# Designing a nanobody against a Pseudoalteromonas DUF6957 protein

The target, a DUF6957 domain-containing protein (possibly just one domain of it): MKLVTKLTDWAIVEVADADIGVRSKPLFLWGIVQEDQLGRYETGHYVCTSLIKSIAPTLMQVVTKSNNTYELSGSGQRIKVSIKEFEKLIEGYSPREISQLSSTTSLN

The starting nanobody, 114 residues long: DVQLQESGGGLVQAGGSLRLSCAASGSLTFNGIVGWWRQAPGKEREFVARILLRVITDLADSVKGRFTISIDSAENTLALQMNRLKPEDTAVYYCFAKEGGEYWGQGTQVTVSS

In silico complex, binder last:
Amino acid sequence: MKLVTKLTDWAIVEVADADIGVRSKPLFLWGIVQEDQLGRYETGHYVCTSLIKSIAPTLMQVVTKSNNTYELSGSGQRIKVSIKEFEKLIEGYSPREISQLSSTTSLN
Amino acid sequence: DVQLQESGGGLVQAGGSLRLSCAASGSLTFNGIVGWWRQAPGKEREFVARILLRVITDLADSVKGRFTISIDSAENTLALQMNRLKPEDTAVYYCFAKEGGEYWGQGTQVTVSS
């Protein structure tokens, strides 16, 4: 039985200036938990995943290197961030909050 | 309890090499943001190297090409290989991890003599 974590407000994150050898640029998934069938996360909390291993667009699913499956709900975006910005995403800032910090206009 | 313990510091001549290790205990597995910072006497602590999510490496410009950061999953240790050391590398080196919480080691002294 394959259990999924459903994410909304999701983003496919490309980290600029990250080079992990001859592979394509690393991609990560960020999103807000809509439903977690594995029971790891509460609804409304953010997730910043491990490296994306594969994307199945017809299923709207993403599999990560840790072998977790995420289902993408609704619309999302693809963003490109610096390593410093990616650090903040890992720490729990949203893509919107990252944009505000970069412009030095912050809501805190 | 989660603890970080550095080892491998010491005195070395300029041009030499050292390998620092940071062992993690408890539930910490280096799956978040992990790395090394250093502090020379009278200076602020400065970034040296880090790994994000076990994949993204980032090194300070002053150490690129000389230092390499890695994780040994089997030993659950974070390593910093330091080559072509310069007197300017003299500092206390701190292991750092952010995985659910923020954790710092107690530091290990590296002294590079000319």

The site combined helical target residues (I83, F86, E87, I90, E91) with strand residues (V15, F28, Y46, C48) and loop residues (A18, I20, P26, T49, S50, K65). Numbering is sequential along each chain, rather than by an antibody scheme. All structures and changes in binding came from computation, not measurement.

At the start, the binder's CDR2 residues L52, L53, V55, I56 and D58 lay against a mostly hydrophobic surface. Its I33 rested on the helix, while R50 and K98 formed salt bridges with target E87 and E91, respectively. Each design was compared with the template, meaning the best design up to that point.

## CDR2 and CDR3

The first design combined L to N at position 53 with D to E at position 58 of the binder. Predicted affinity stayed about level with the template's. N53 kept leucine's contacts with target F28, F86 and I90 and added a hydrogen bond to the T49 backbone. E58 still touched target I83, while binder I56 lost target P26. Gains and losses may have cancelled, and neither substitution was kept.

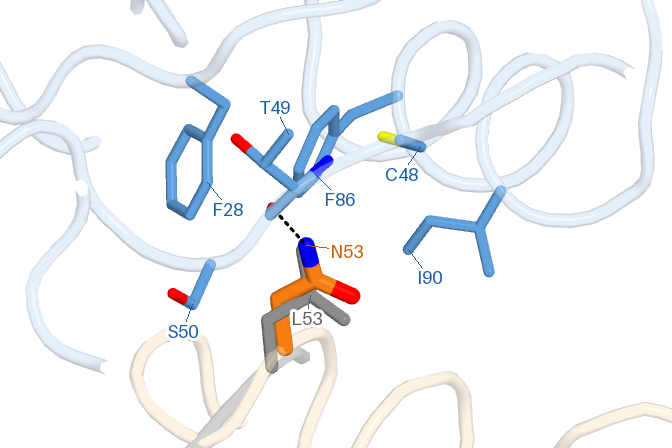
L to N at position 53 near target F28, T49, F86 and I90, with the old side chain gray, the new one orange and target residues blue. Here and below, any dashes link polar atoms that lie close in one sampled model; some don't hold up in repeat predictions, and the text doesn't count them.

With E to Q at position 99, in CDR3, predicted binding held. Neither residue made a lasting contact with the target, so removing the charge apparently mattered little. The template stayed.

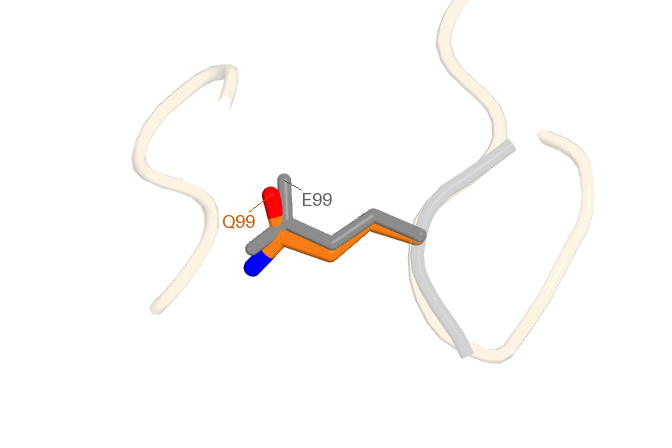
E to Q at position 99, with no target residue close enough to draw.

Between the template and a design with L to M at position 53, the better predicted binder was the variant, by a wide margin. Both side chains touched target F28, F86 and I90, so the contacts alone did not explain the gain. Methionine is longer, unbranched and more flexible, and may have fitted between those residues more snugly. This became the template.

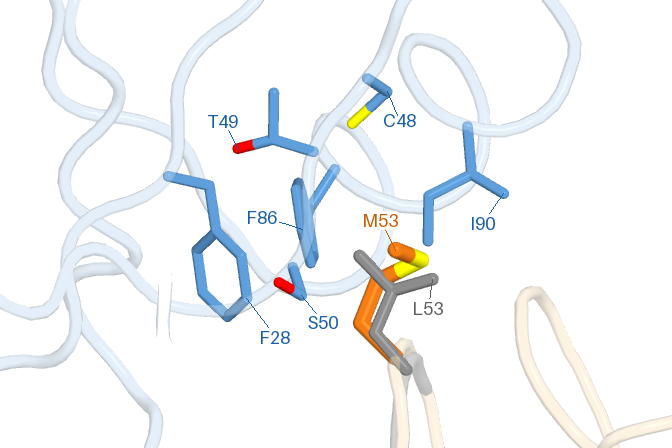
L to M at position 53, beside target F28, F86 and I90.

## CDR1 and the neighboring loops

For G to R at position 32, in CDR1, binding was expected to be stronger than the template's. Glycine had only grazed target I90. Arginine packed against it and hydrogen-bonded to the backbones of C48 and I90, as suits a long side chain ending in several hydrogen-bond donors. Binder L52 lost its contact with target I83, but R32 was carried forward.

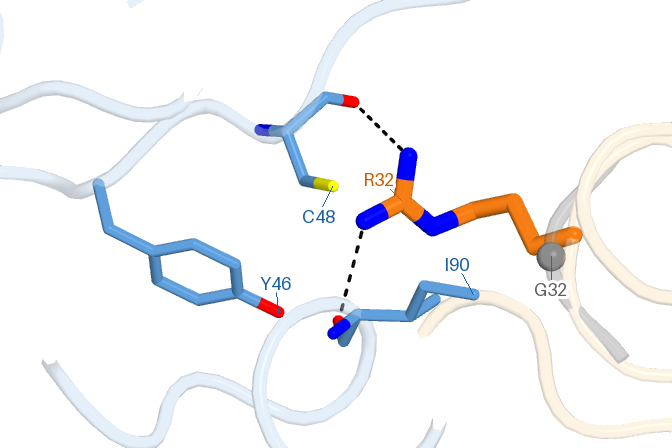
G to R at position 32, near target Y46, C48 and I90.

After G to R at position 101, in CDR3, predicted affinity was essentially unchanged. Neither residue engaged the target steadily, so this arginine had no evident partner and was not kept.

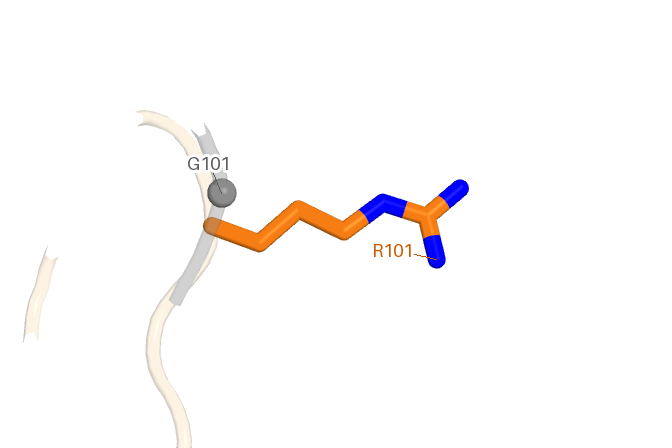
G to R at position 101, with no target residue within drawing range.

With R to M at position 32 and D to A at position 58, modelled binding worsened sharply. M32 still lay against target I90 but could not make arginine's backbone hydrogen bonds, and A58 no longer reached target I83. Either loss could have contributed, and both substitutions were dropped.

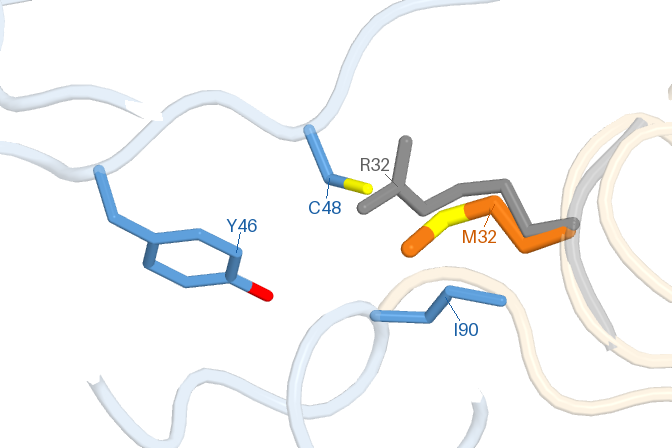
R to M at position 32, near target Y46, C48 and I90.

Set against a design with R to W at position 32, the template was by far the better predicted binder. Tryptophan touched target I90 but made neither hydrogen bond. Binder L52 regained target I83, while binder I33 lost target E87. Bulk apparently could not replace arginine's polar tip, so R32 stayed.

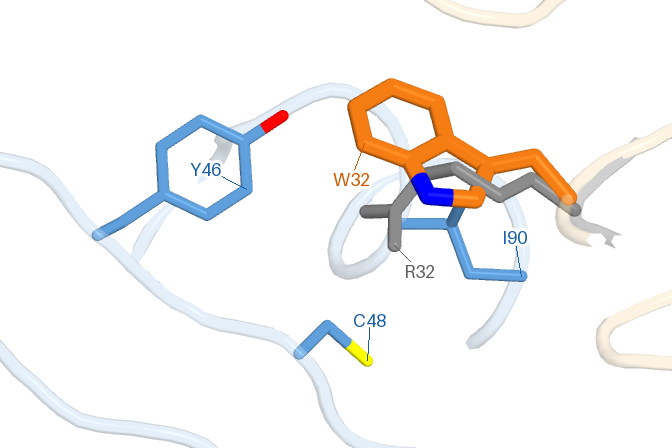
R to W at position 32, beside target Y46, C48 and I90.

For V to A at position 34 together with R to E at position 54, the expectation was stronger binding than the template's. Neither position contacted the target steadily, before or after. Binder K98 gained a salt bridge with target E87 and stopped packing against E91, although it kept that salt bridge too. The effect may have been indirect, through loop shape or charge, and could not be assigned to either substitution. Both entered the template.

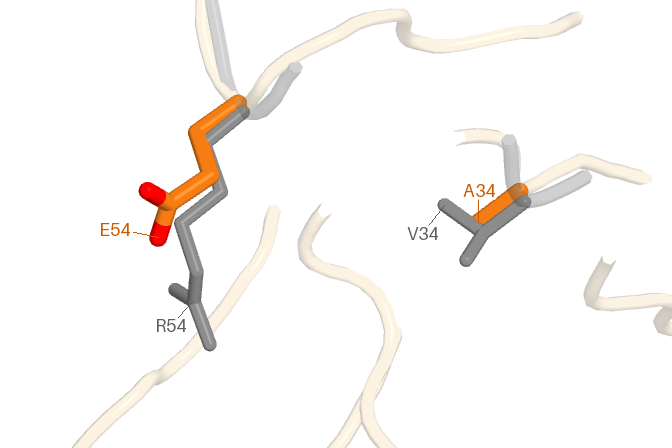
R to E at position 54 and V to A at position 34, with no target residue near enough to show.

## CDR2 on the hydrophobic patch

Following P in place of M at position 53, predicted affinity fell far below the template's. By now M53 touched target T49 and S50 as well as F28, F86 and I90. The proline design could not be placed confidently on the target, so its contacts were unknown. Proline's short ring and constrained backbone plausibly disturbed the loop, and it was discarded.

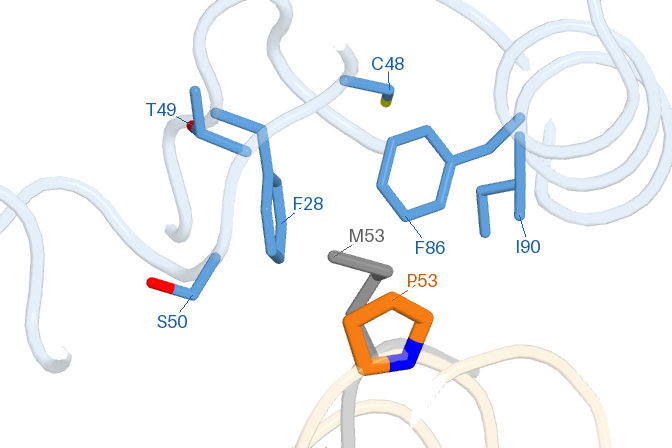
M to P at position 53, near target F28, T49, S50, F86 and I90.

With I to Y at position 56, predicted binding worsened greatly. Isoleucine had nestled among target V15, A18, P26, F28, I83 and F86, and tyrosine kept all but A18. Binder L52 picked up target I83 and binder V55 picked up P26, but K98 lost its bridge to E87. The large, polar-tipped ring probably suited this hollow poorly and shifted its neighbors. I56 stayed.

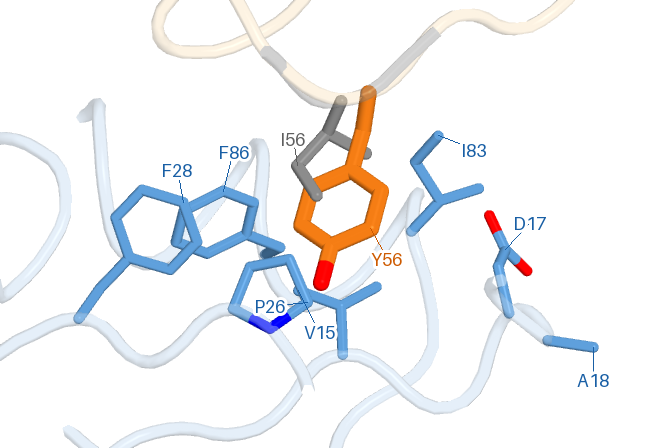
I to Y at position 56, among target V15, A18, P26, F28, I83 and F86.

Of the template and a design with L to D at position 52, the template was predicted to bind much better. Leucine had covered target F86, E87 and I90, whereas aspartate gave no reliable model of the complex. A negative charge beside two hydrophobic residues and a glutamate was likely costly, and L52 remained.

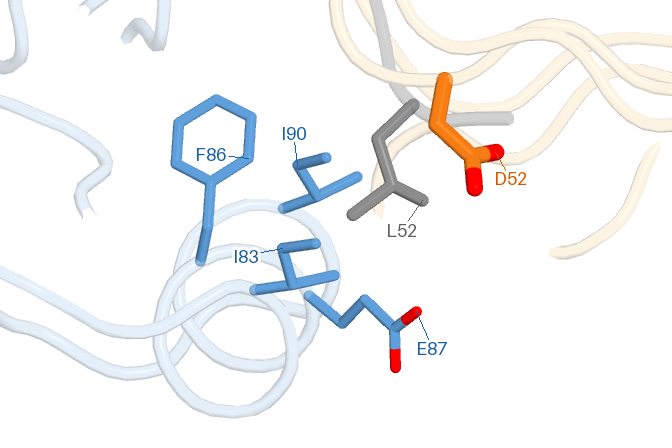
L to D at position 52, facing target I83, F86, E87 and I90.

For M to V at position 53, binding was expected to be weaker than the template's. Valine kept target F28, F86 and I90 but lost T49 and S50. Its short, branched side chain seemed to lack methionine's reach, and M53 was retained.

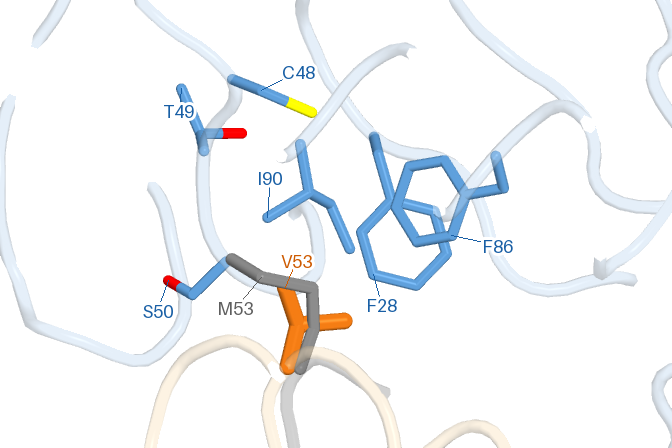
M to V at position 53, near target F28, T49, S50, F86 and I90.

## CDR1 and CDR2 along the target helix

On reverting R to G at position 32, predicted affinity dropped steeply. Both backbone hydrogen bonds disappeared, target I90 was hardly touched, and binder K98 lost its bridge to target E87. This supported arginine's importance in the updated template, which kept it.

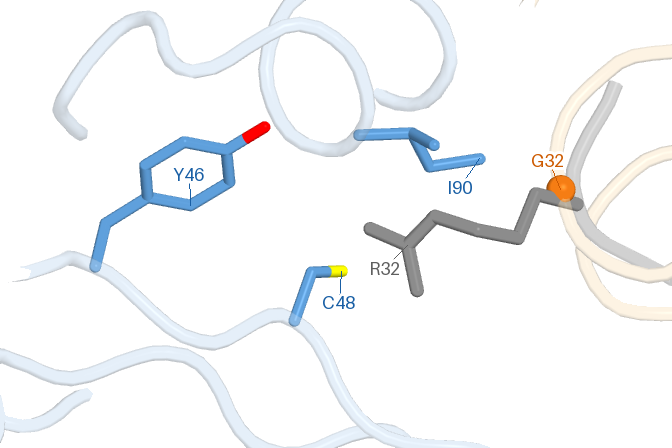
R to G at position 32, near target Y46, C48 and I90.

With R to N at position 50, modelled binding held. The salt bridge with target E87 became a hydrogen bond, suggesting that a neutral polar partner sufficed, perhaps because binder K98 also paired with E87. The template was unchanged.

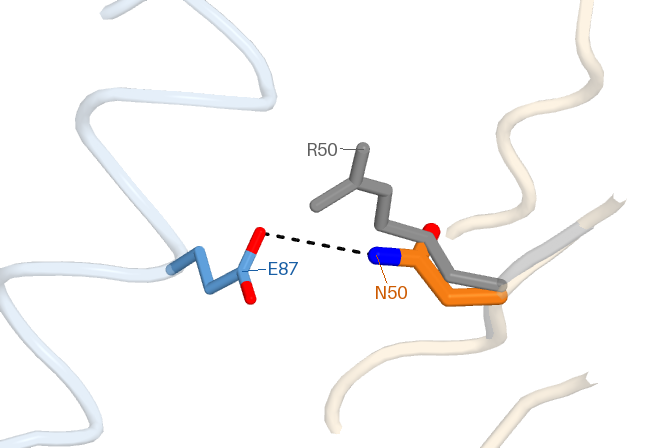
R to N at position 50, opposite target E87.

Between the template and a design with R to N at position 32, the prediction favored the template. Asparagine touched target I90 but made neither backbone hydrogen bond, probably because it was too short, and it was not adopted. Its penalty was milder than glycine's or tryptophan's, which the contacts did not fully explain.

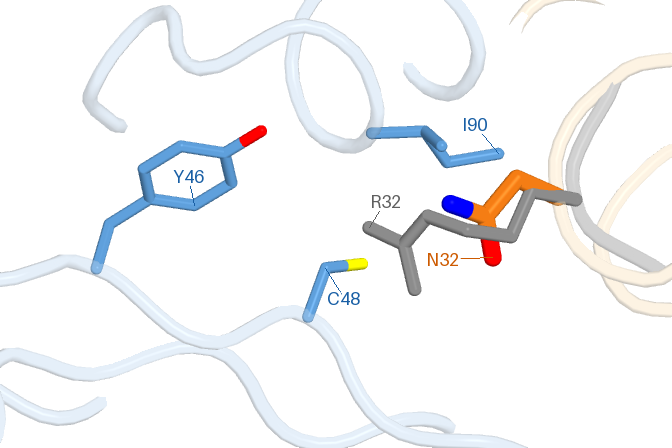
R to N at position 32, beside target Y46, C48 and I90.

For R to Y at position 32 with L to R at position 52, binding was expected to be far weaker than the template's. The nanobody sat differently on the target. Y32 left C48 and I90 to pack against I83 and E87, hydrogen-bonding to the latter. R52 gave up leucine's helix contacts for a salt bridge with target D19. The new polar contacts evidently did not compensate, though neither substitution could be blamed alone, and both were dropped.

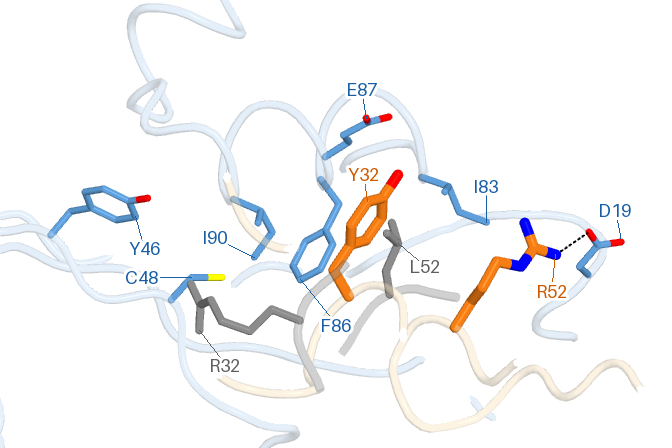
R to Y at position 32 and L to R at position 52, with target D19, C48, I83, F86, E87 and I90.

## The whole interface

The best design overall: DVQLQESGGGLVQAGGSLRLSCAASGSLTFNRIAGWWRQAPGKEREFVARILMEVITDLADSVKGRFTISIDSAENTLALQMNRLKPEDTAVYYCFAKEGGEYWGQGTQVTVSS

It carried G to R at position 32, V to A at position 34, L to M at position 53 and R to E at position 54. Its interface was modelled confidently, and it was predicted to bind far better than the starting nanobody.

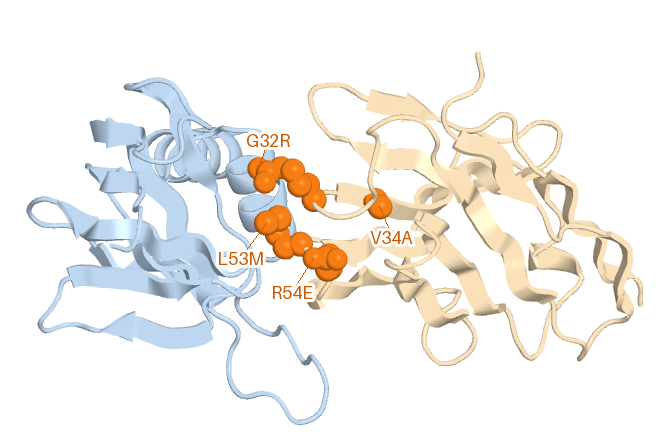
The final complex, with the target pale blue, the binder pale orange and side chains that differ from the start as orange spheres.

Against this target, the predictions favored a hydrophobic CDR2 core: leucine at binder position 52 on the helix, a long, flexible methionine at 53 by target F28, F86 and I90, and a compact isoleucine at 56. At position 32 they favored arginine, which reached the target's C48 and I90 backbone. Around these, binder I33 rested on the helix, K98 paired with target E87 and E91, and position 50 accepted either arginine or asparagine. A34 and E54 were favored as a pair, while the substitutions at 99 and 101 made little difference.

The predictions argued against charge at position 52, proline or valine at 53, tyrosine at 56, and any replacement at 32 that gave up arginine's backbone hydrogen bonds.